# Editing a Minibinder Against a BolA Family Protein

The target is a BolA family protein from an unclassified Polynucleobacter.

Target sequence: MDTSNSTSRNGRIDKYEVALKQALPIDSLKIEDESHLHAGHVGAQGGAGHYRIFIKTPAFNGLTRVQQHRLVYDALSAWMPDEIHALAIVIQ

Starting binder sequence, the first reference: QEFNFDDYDLWEAYKMMKKIIEEIAKKKGAPKKTIKALEKKLEEAFDNQDGDIDYQEIMREILRLL

Predicted complex (target, then binder):
Amino acid sequence: MDTSNSTSRNGRIDKYEVALKQALPIDSLKIEDESHLHAGHVGAQGGAGHYRIFIKTPAFNGLTRVQQHRLVYDALSAWMPDEIHALAIVIQ
Amino acid sequence: QEFNFDDYDLWEAYKMMKKIIEEIAKKKGAPKKTIKALEKKLEEAFDNQDGDIDYQEIMREILRLL
């Protein structure tokens, strides 16, 4: 079934990845759209989405969990709350 | 007292808890030095939990010090 919001979501995810790579030295990065788990849809006329970010970066070394999450949040703040409703950050 | 942070990511939960602690401490007349010490304990509590963070227990522990 081809009712996926992949094209719309790929546009958002691609720029989030660019922003993170510009802000932090990235060893690995994966962003998933989890809006379907929260009854929201990215394609629902521009509604804000829920994203899960899997990230490994040496910029986290020596930082507390609060400080690590802040770095990710700051890098993506331009799209909050209009595109990003919530983030789940998985630090690898 | 029960606090619900289930819909917040870790950074947003930290910011909210910090504001609540500041408001309660100021109402109780706590000196600024005490408020800063509580906020440091809050950040340390977030850092010391492996896996899922028990936000409600952390908030209760911090507020008990007031």

Every structure and every outcome described here is a model's prediction, not a laboratory measurement.

## 1. Glutamate 12 to arginine, phenylalanine 46 to histidine

This pair of edits is expected to reduce affinity, so the reference stays as it is. In the reference, the binder's Glu12, on helix 1, hydrogen-bonds to the target's Tyr73 and packs against it, while Phe46, on helix 2, packs on the target's Val66. The model does not settle on a reliable placement for the variant, so its new contacts cannot be read. Arginine reverses the charge at position 12, which may cost the bond to Tyr73, but the two edits cannot be separated.

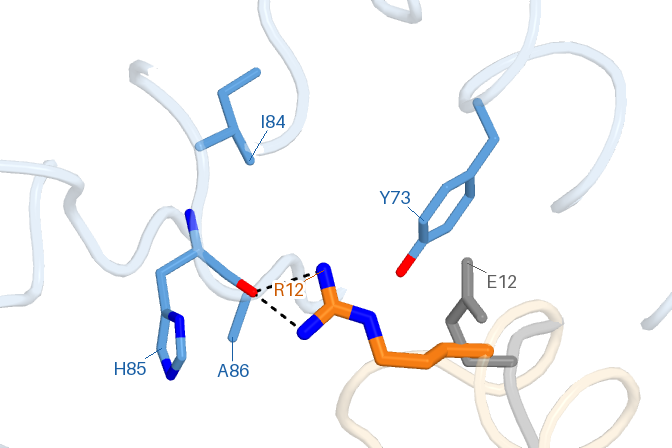
Binder residue 12 changed from glutamate (gray) to arginine (orange), with target residues Tyr73, Ile84, His85 and Ala86 in blue. Dashes in these pictures mark polar contacts in a single prediction; only those that persist from model to model count as bonds in the text.

## 2. Tryptophan 11 to tyrosine, phenylalanine 46 to glutamate

Together these edits are predicted to destabilize the complex, and neither is kept. Trp11, on the binder's helix 1, lies across the target's Val66, His69, Arg70 and Tyr73; Phe46 again covers Val66. The variant's pose is too uncertain to show what replaces those contacts. A likely weakness is the charged glutamate, poorly suited to sit against greasy Val66, though the result belongs to the pair.

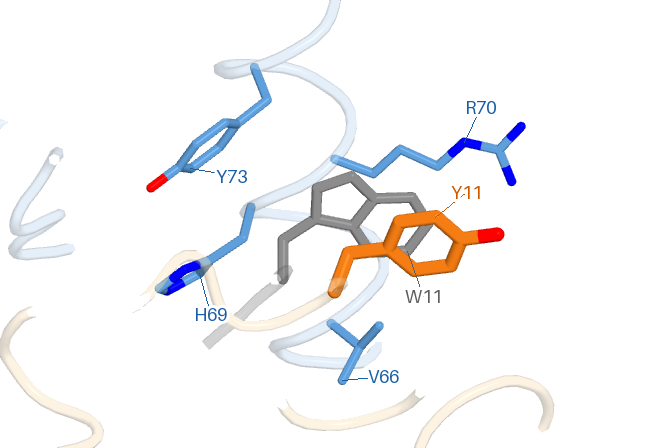
Binder residue 11 changed from tryptophan to tyrosine, near target residues Val66, His69, Arg70 and Tyr73.

## 3. Tyrosine 14 to methionine, aspartate 47 to serine

The double edit is expected to reduce affinity, and the reference is unchanged. Tyr14, on helix 1, packs on the target's Val66. Asp47, on helix 2, packs on Thr64, and its side chain hydrogen-bonds to the backbone of the target's Arg65. No dependable pose emerges for the variant. Serine's shorter side chain may reach the target less well, but methionine could equally be responsible.

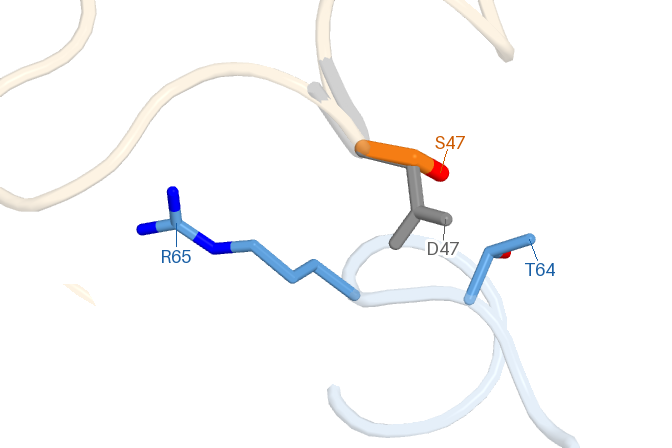
Binder residue 47 changed from aspartate to serine, laid onto the earlier design's pose, near target residues Thr64 and Arg65.

## 4. Tyrosine 14 to phenylalanine

This single edit is predicted to leave affinity about where it was, and the reference keeps its tyrosine. Tyr14 packs on the target's Val66, and Phe14 does the same. The two side chains differ only by a hydroxyl group, so the aromatic ring probably supplies most of what this position offers.

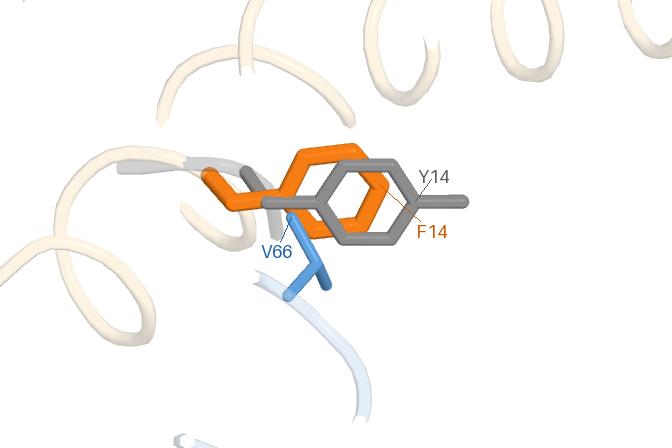
Binder residue 14 changed from tyrosine to phenylalanine, beside target residue Val66.

## 5. Aspartate 9 to proline, glutamate 12 to methionine

The complex is predicted to be destabilized by this pair, which is not carried forward. Asp9, in the loop before helix 1, makes only light contact with the target's Tyr73 and Leu87. Glu12 does more, with a hydrogen bond to Tyr73 as well as packing. The variant has no trustworthy pose. Methionine cannot replace glutamate's charged, hydrogen-bonding group, a plausible part of the loss; proline's share is unknown.

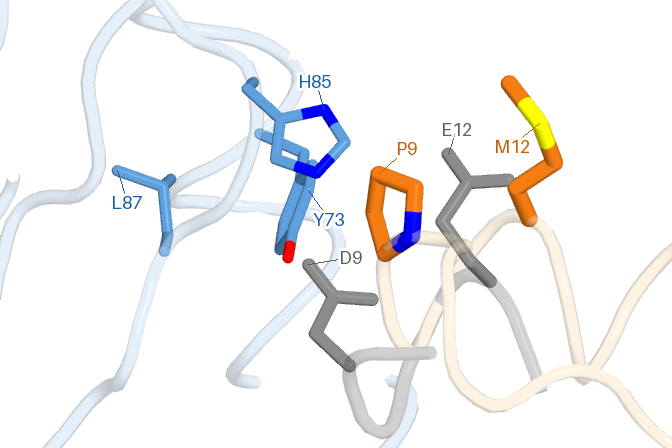
Binder residues 9 and 12 changed to proline and methionine, near target residues Tyr73, His85 and Leu87.

## 6. Leucine 10 to phenylalanine, tryptophan 11 to tyrosine

This combination is expected to enhance affinity, and both edits enter the reference. Phe10 packs on the target's Arg65, Val66 and His69, as Leu10 did, and Tyr11 still covers Val66, His69, Arg70 and Tyr73. Elsewhere, the binder loses a backbone hydrogen bond from Gly51 to the target's Arg65, and Ile53's packing on that residue. The larger, aromatic Phe10 may fill its site better, but the edits are not tested apart. Tyrosine at 11 is at least compatible with a better design, which casts more suspicion on glutamate 46 in step 2.

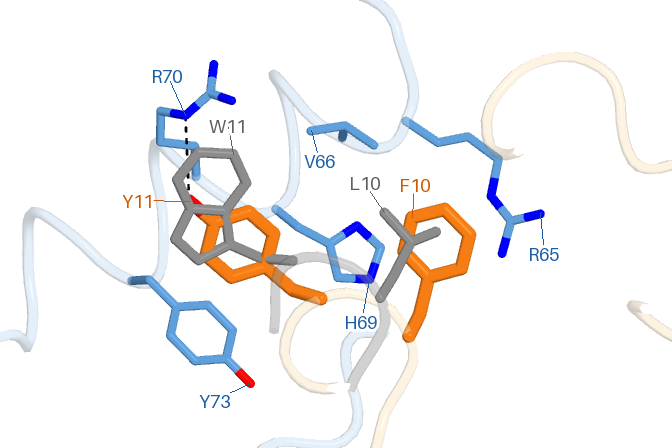
Binder residues 10 and 11 changed to phenylalanine and tyrosine, among target residues Arg65, Val66, His69, Arg70 and Tyr73.

## 7. Aspartate 9 to glutamate

The edit is predicted to stabilize the complex, and Glu9 joins the reference. Its benefit is not visible at the position itself: Asp9 hydrogen-bonds to the target's Tyr73 and to the backbone of Leu87, whereas Glu9 holds no lasting contact. Its neighbors gain instead. The binder's Asp7 forms a salt bridge with the target's Arg52 and packs on Ala88, and Tyr8 hydrogen-bonds to the target's Glu34. The new pairing of opposite charges may outweigh what is lost.

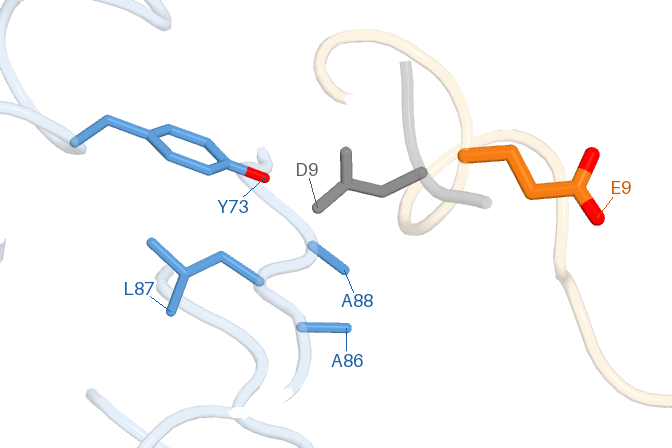
Binder residue 9 changed from aspartate to glutamate, near target residues Tyr73, Ala86, Leu87 and Ala88.

## 8. Glutamate 12 to leucine, glutamate 43 to tyrosine

These two edits are expected to reduce affinity greatly, and the reference stands. Glu12 now only grazes the target's Tyr73, while Glu43, on helix 2, packs on Val66 and forms a salt bridge with the target's Arg70. The variant's pose is unreliable. Both edits remove a negative charge, and losing the one facing Arg70 may matter, but the pair hides each contribution.

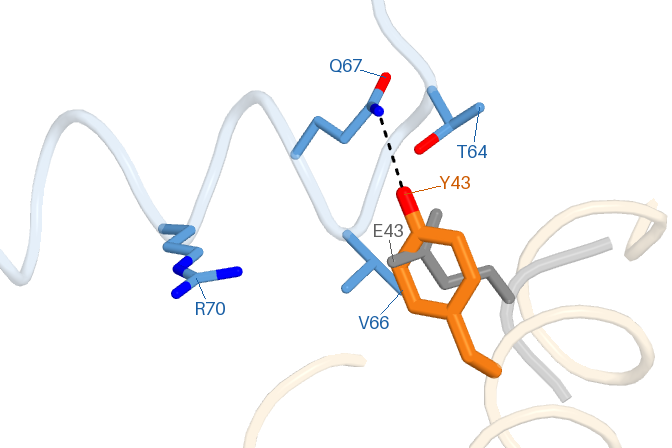
Binder residue 43 changed from glutamate to tyrosine, near target residues Thr64, Val66, Gln67 and Arg70.

## 9. Asparagine 4 to aspartate, tyrosine 11 to glutamine

A large destabilization is predicted for this pair, and neither edit is retained. Asn4, near the start of the binder, has only a faint contact with the target's Arg52. Tyr11 packs on His69, Arg70 and Tyr73. The variant cannot be placed with confidence. Glutamine lacks an aromatic ring to cover those three residues, which makes it the likelier source of the loss, though this is not proven.

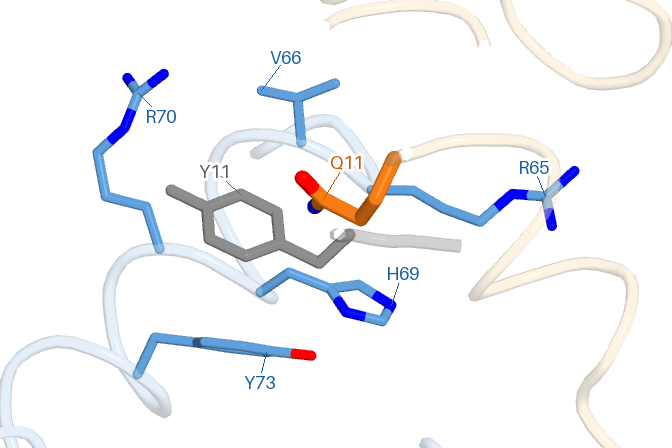
Binder residue 11 changed from tyrosine to glutamine, among target residues Arg65, Val66, His69, Arg70 and Tyr73.

## 10. Proline 31 to serine

Affinity is predicted to stay about the same, and proline remains in the reference. Position 31 sits in the loop between helices 1 and 2 and has no steady contact with the target in either form. Asp7 does lose its packing on the target's Ala88, with little apparent consequence. An edit this far from the interface plausibly has little to disturb.

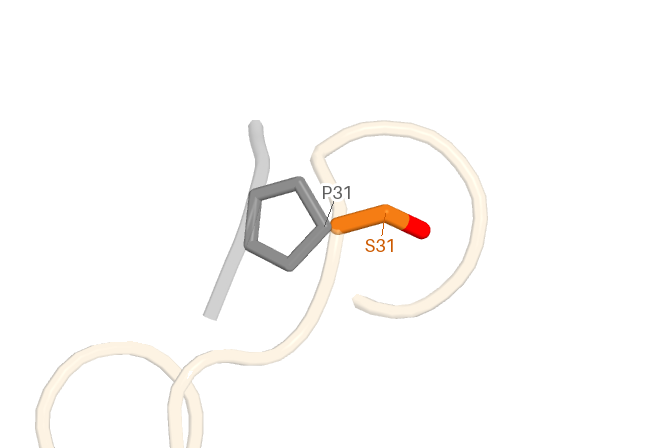
Binder residue 31 changed from proline to serine, with no target residue close enough to be drawn.

## 11. Aspartate 7 to proline, tyrosine 14 to histidine

The pair is expected to reduce affinity severely, so the reference does not change. Asp7, in the binder's opening loop, forms a salt bridge with the target's Arg52 and packs on Ala88; Tyr14 packs on Val66. The variant yields no pose firm enough to interpret. Proline carries no charge to pair with Arg52, a possible cause, but histidine 14 may contribute too.

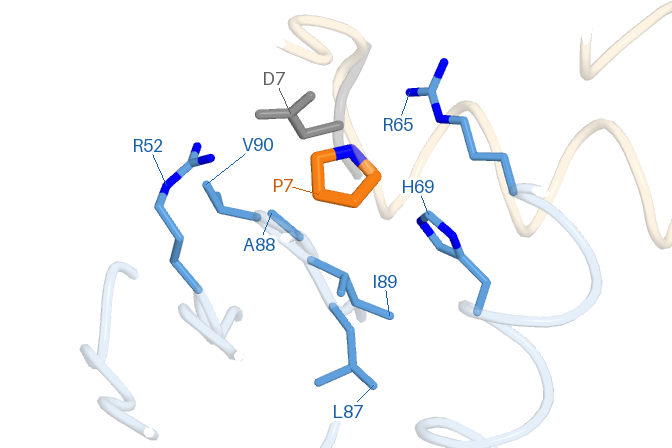
Binder residue 7 changed from aspartate to proline, laid onto the earlier design's pose, with target residues including Arg52, Leu87 and Ala88.

## 12. Glutamate 43 to aspartate

This edit alone is predicted to destabilize the complex, and Glu43 is kept. Asp43 retains the salt bridge with the target's Arg70 but loses the packing on Val66. The binder's Asp47 gains a hydrogen bond to Thr64, which evidently does not compensate. Aspartate is one carbon shorter than glutamate, so reduced coverage of Val66 is a reasonable explanation.

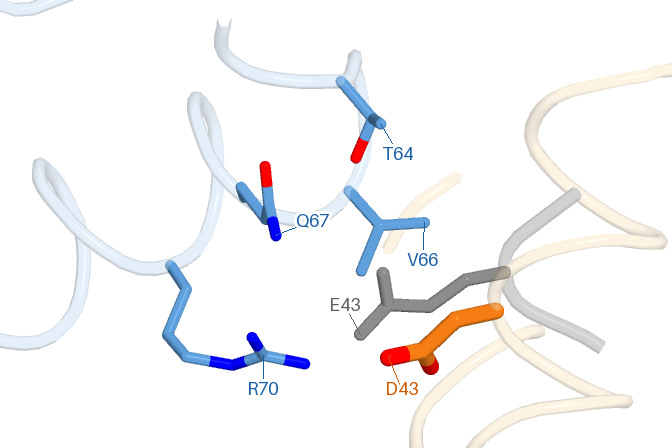
Binder residue 43 changed from glutamate to aspartate, near target residues Thr64, Val66, Gln67 and Arg70.

## 13. Glutamate 43 to aspartate, aspartate 47 to glutamate

Affinity is expected to fall sharply with this pair, and both edits are dropped. Asp43 now has no steady contact with the target. Glu47 still packs on Thr64 but loses the hydrogen bond to Arg65's backbone. Farther away, Asp7 no longer packs on the target's Ala88, nor Tyr8 on Tyr51. The loss exceeds that of step 12, which suggests that the longer side chain at 47 adds harm.

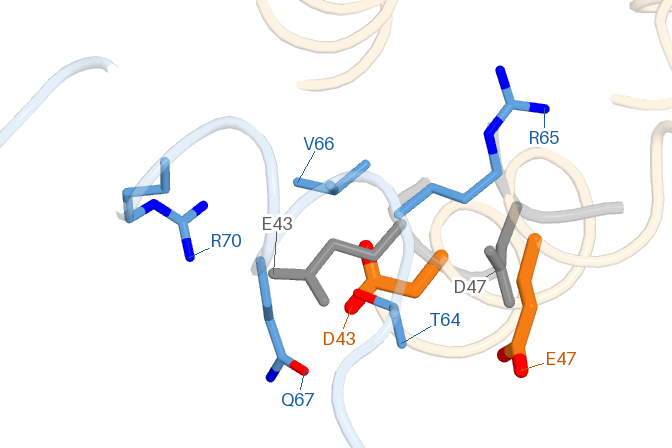
Binder residues 43 and 47 changed to aspartate and glutamate, near target residues Thr64, Arg65, Val66, Gln67 and Arg70.

## 14. Aspartate 47 to asparagine, glutamine 56 to asparagine

The two edits together are predicted to stabilize the complex greatly, and both enter the reference. Asn47 hydrogen-bonds to the target's Thr64, packs on Thr64 and Val66, and its side chain bonds to the backbone of both Arg65 and Val66. Residue 56, on helix 3, has no steady target contact before or after. The pose also shifts: Glu9 now hydrogen-bonds to His50 and packs on His50 and Leu87, while Asp7 loses Arg52 and Ala88, and Tyr8 loses Glu34. Asparagine's neutral amide may suit this spot better than a charged group, though the edits are not separated.

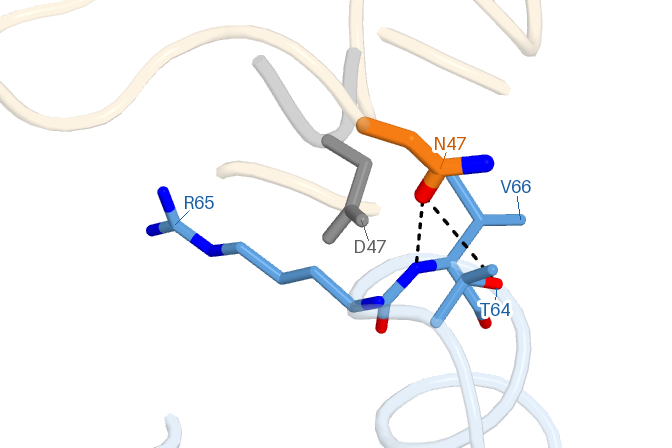
Binder residue 47 changed from aspartate to asparagine, near target residues Thr64, Arg65 and Val66.

## 15. Lysine 26 to arginine

Little change in affinity is predicted, and lysine stays. Residue 26, on helix 1, has no steady target contact in either version. The edit also preserves the positive charge, so a neutral result is unsurprising.

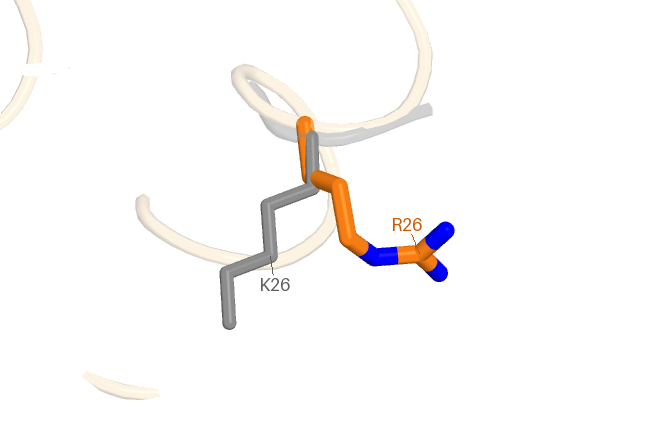
Binder residue 26 changed from lysine to arginine, with no target residue close enough to be drawn.

## 16. Glutamate 12 to methionine

On its own, this edit is expected to reduce affinity greatly, and Glu12 remains. Met12 still packs on the target's Tyr73 but loses the hydrogen bond to it and the packing on Ala86. The pose shifts, and Glu9 gives up its contacts with His50 and Leu87. Tyr8 gains contacts with the target's Glu34 and His38, apparently too little to compensate. Methionine's inability to replace glutamate's hydrogen bond is the simplest explanation.

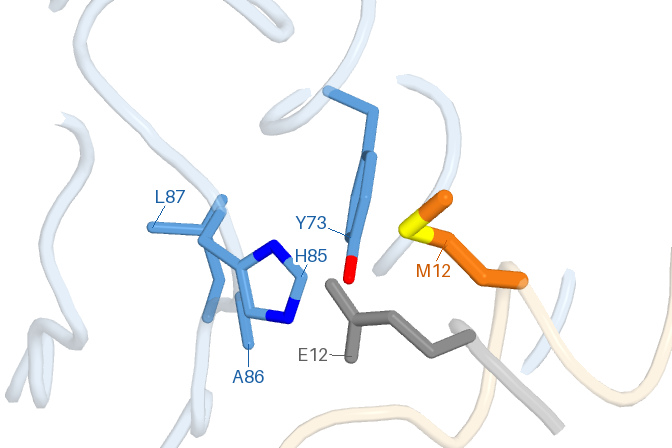
Binder residue 12 changed from glutamate to methionine, near target residues Tyr73, His85, Ala86 and Leu87.

## 17. Phenylalanine 10 to tryptophan

A strong destabilization is predicted, and Phe10 is kept. Yet Trp10 packs on the same target residues, Arg65, Val66 and His69, so the contacts do not explain the result. Tryptophan's greater bulk may fit poorly here, but that is only a possibility.

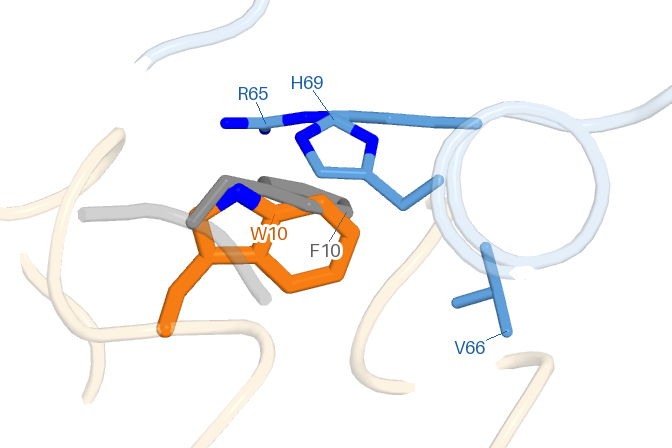
Binder residue 10 changed from phenylalanine to tryptophan, among target residues Arg65, Val66 and His69.

## 18. Glutamate 12 to alanine, methionine 17 to isoleucine

This pair is expected to reduce affinity greatly, and the reference is unchanged. Ala12 barely reaches the target's Tyr73, losing the hydrogen bond and the packing on Ala86. Residue 17, on helix 1, has no steady target contact in either form. As the pose shifts, Glu9 loses His50 and Ala88, while Glu43 gains a salt bridge with Arg70. Alanine is too small to do glutamate's work, which probably accounts for much of the loss.

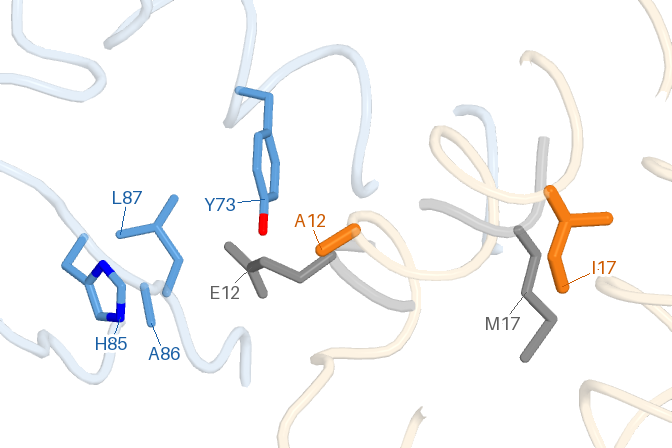
Binder residues 12 and 17 changed to alanine and isoleucine, near target residues Tyr73, His85, Ala86 and Leu87.

## The best design

The best design is the reference from step 14, predicted to bind far more strongly than the start. It carries Glu9, Phe10, Tyr11, Asn47 and Asn56.

Final binder sequence: QEFNFDDYEFYEAYKMMKKIIEEIAKKKGAPKKTIKALEKKLEEAFNNQDGDIDYNEIMREILRLL

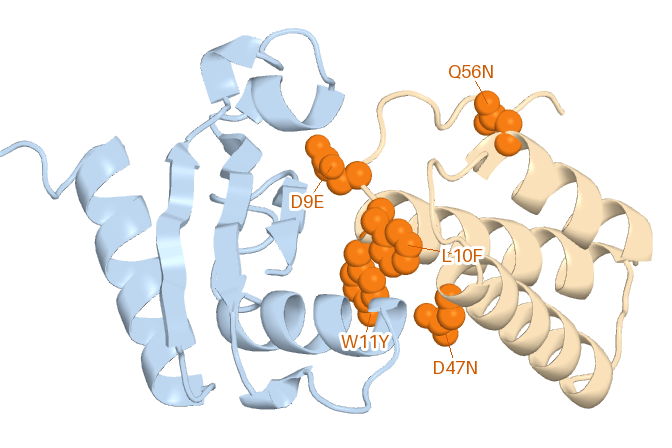
The whole final complex, with the target in pale blue, the binder in pale orange, and the side chains that differ from the start as orange spheres.

## What this target wants from a binder

The predictions favor an aromatic surface on helix 1 against the target's Val66, His69, Arg70 and Tyr73. Phenylalanine is preferred at 10, where tryptophan fares much worse despite similar contacts. Tyrosine works at 11, and glutamine there accompanies a large loss. At 14, tyrosine and phenylalanine are interchangeable.

Position 12 gives the most consistent message: keep glutamate, which hydrogen-bonds to the target's Tyr73. Every replacement tried coincides with a loss, and methionine fails even alone. Glutamate is also favored at 9, where its contacts depend on the pose.

On helix 2, position 47 appears to want asparagine, reaching Thr64 and the backbone of Arg65 and Val66, though its gain came alongside the edit at 56. Glutamate at 43 is preferred over the shorter aspartate. Polar or charged replacements for Phe46 are best avoided, with some doubt, since they were tried only in pairs. Positions 26 and 31, away from the target, tolerate the changes tested.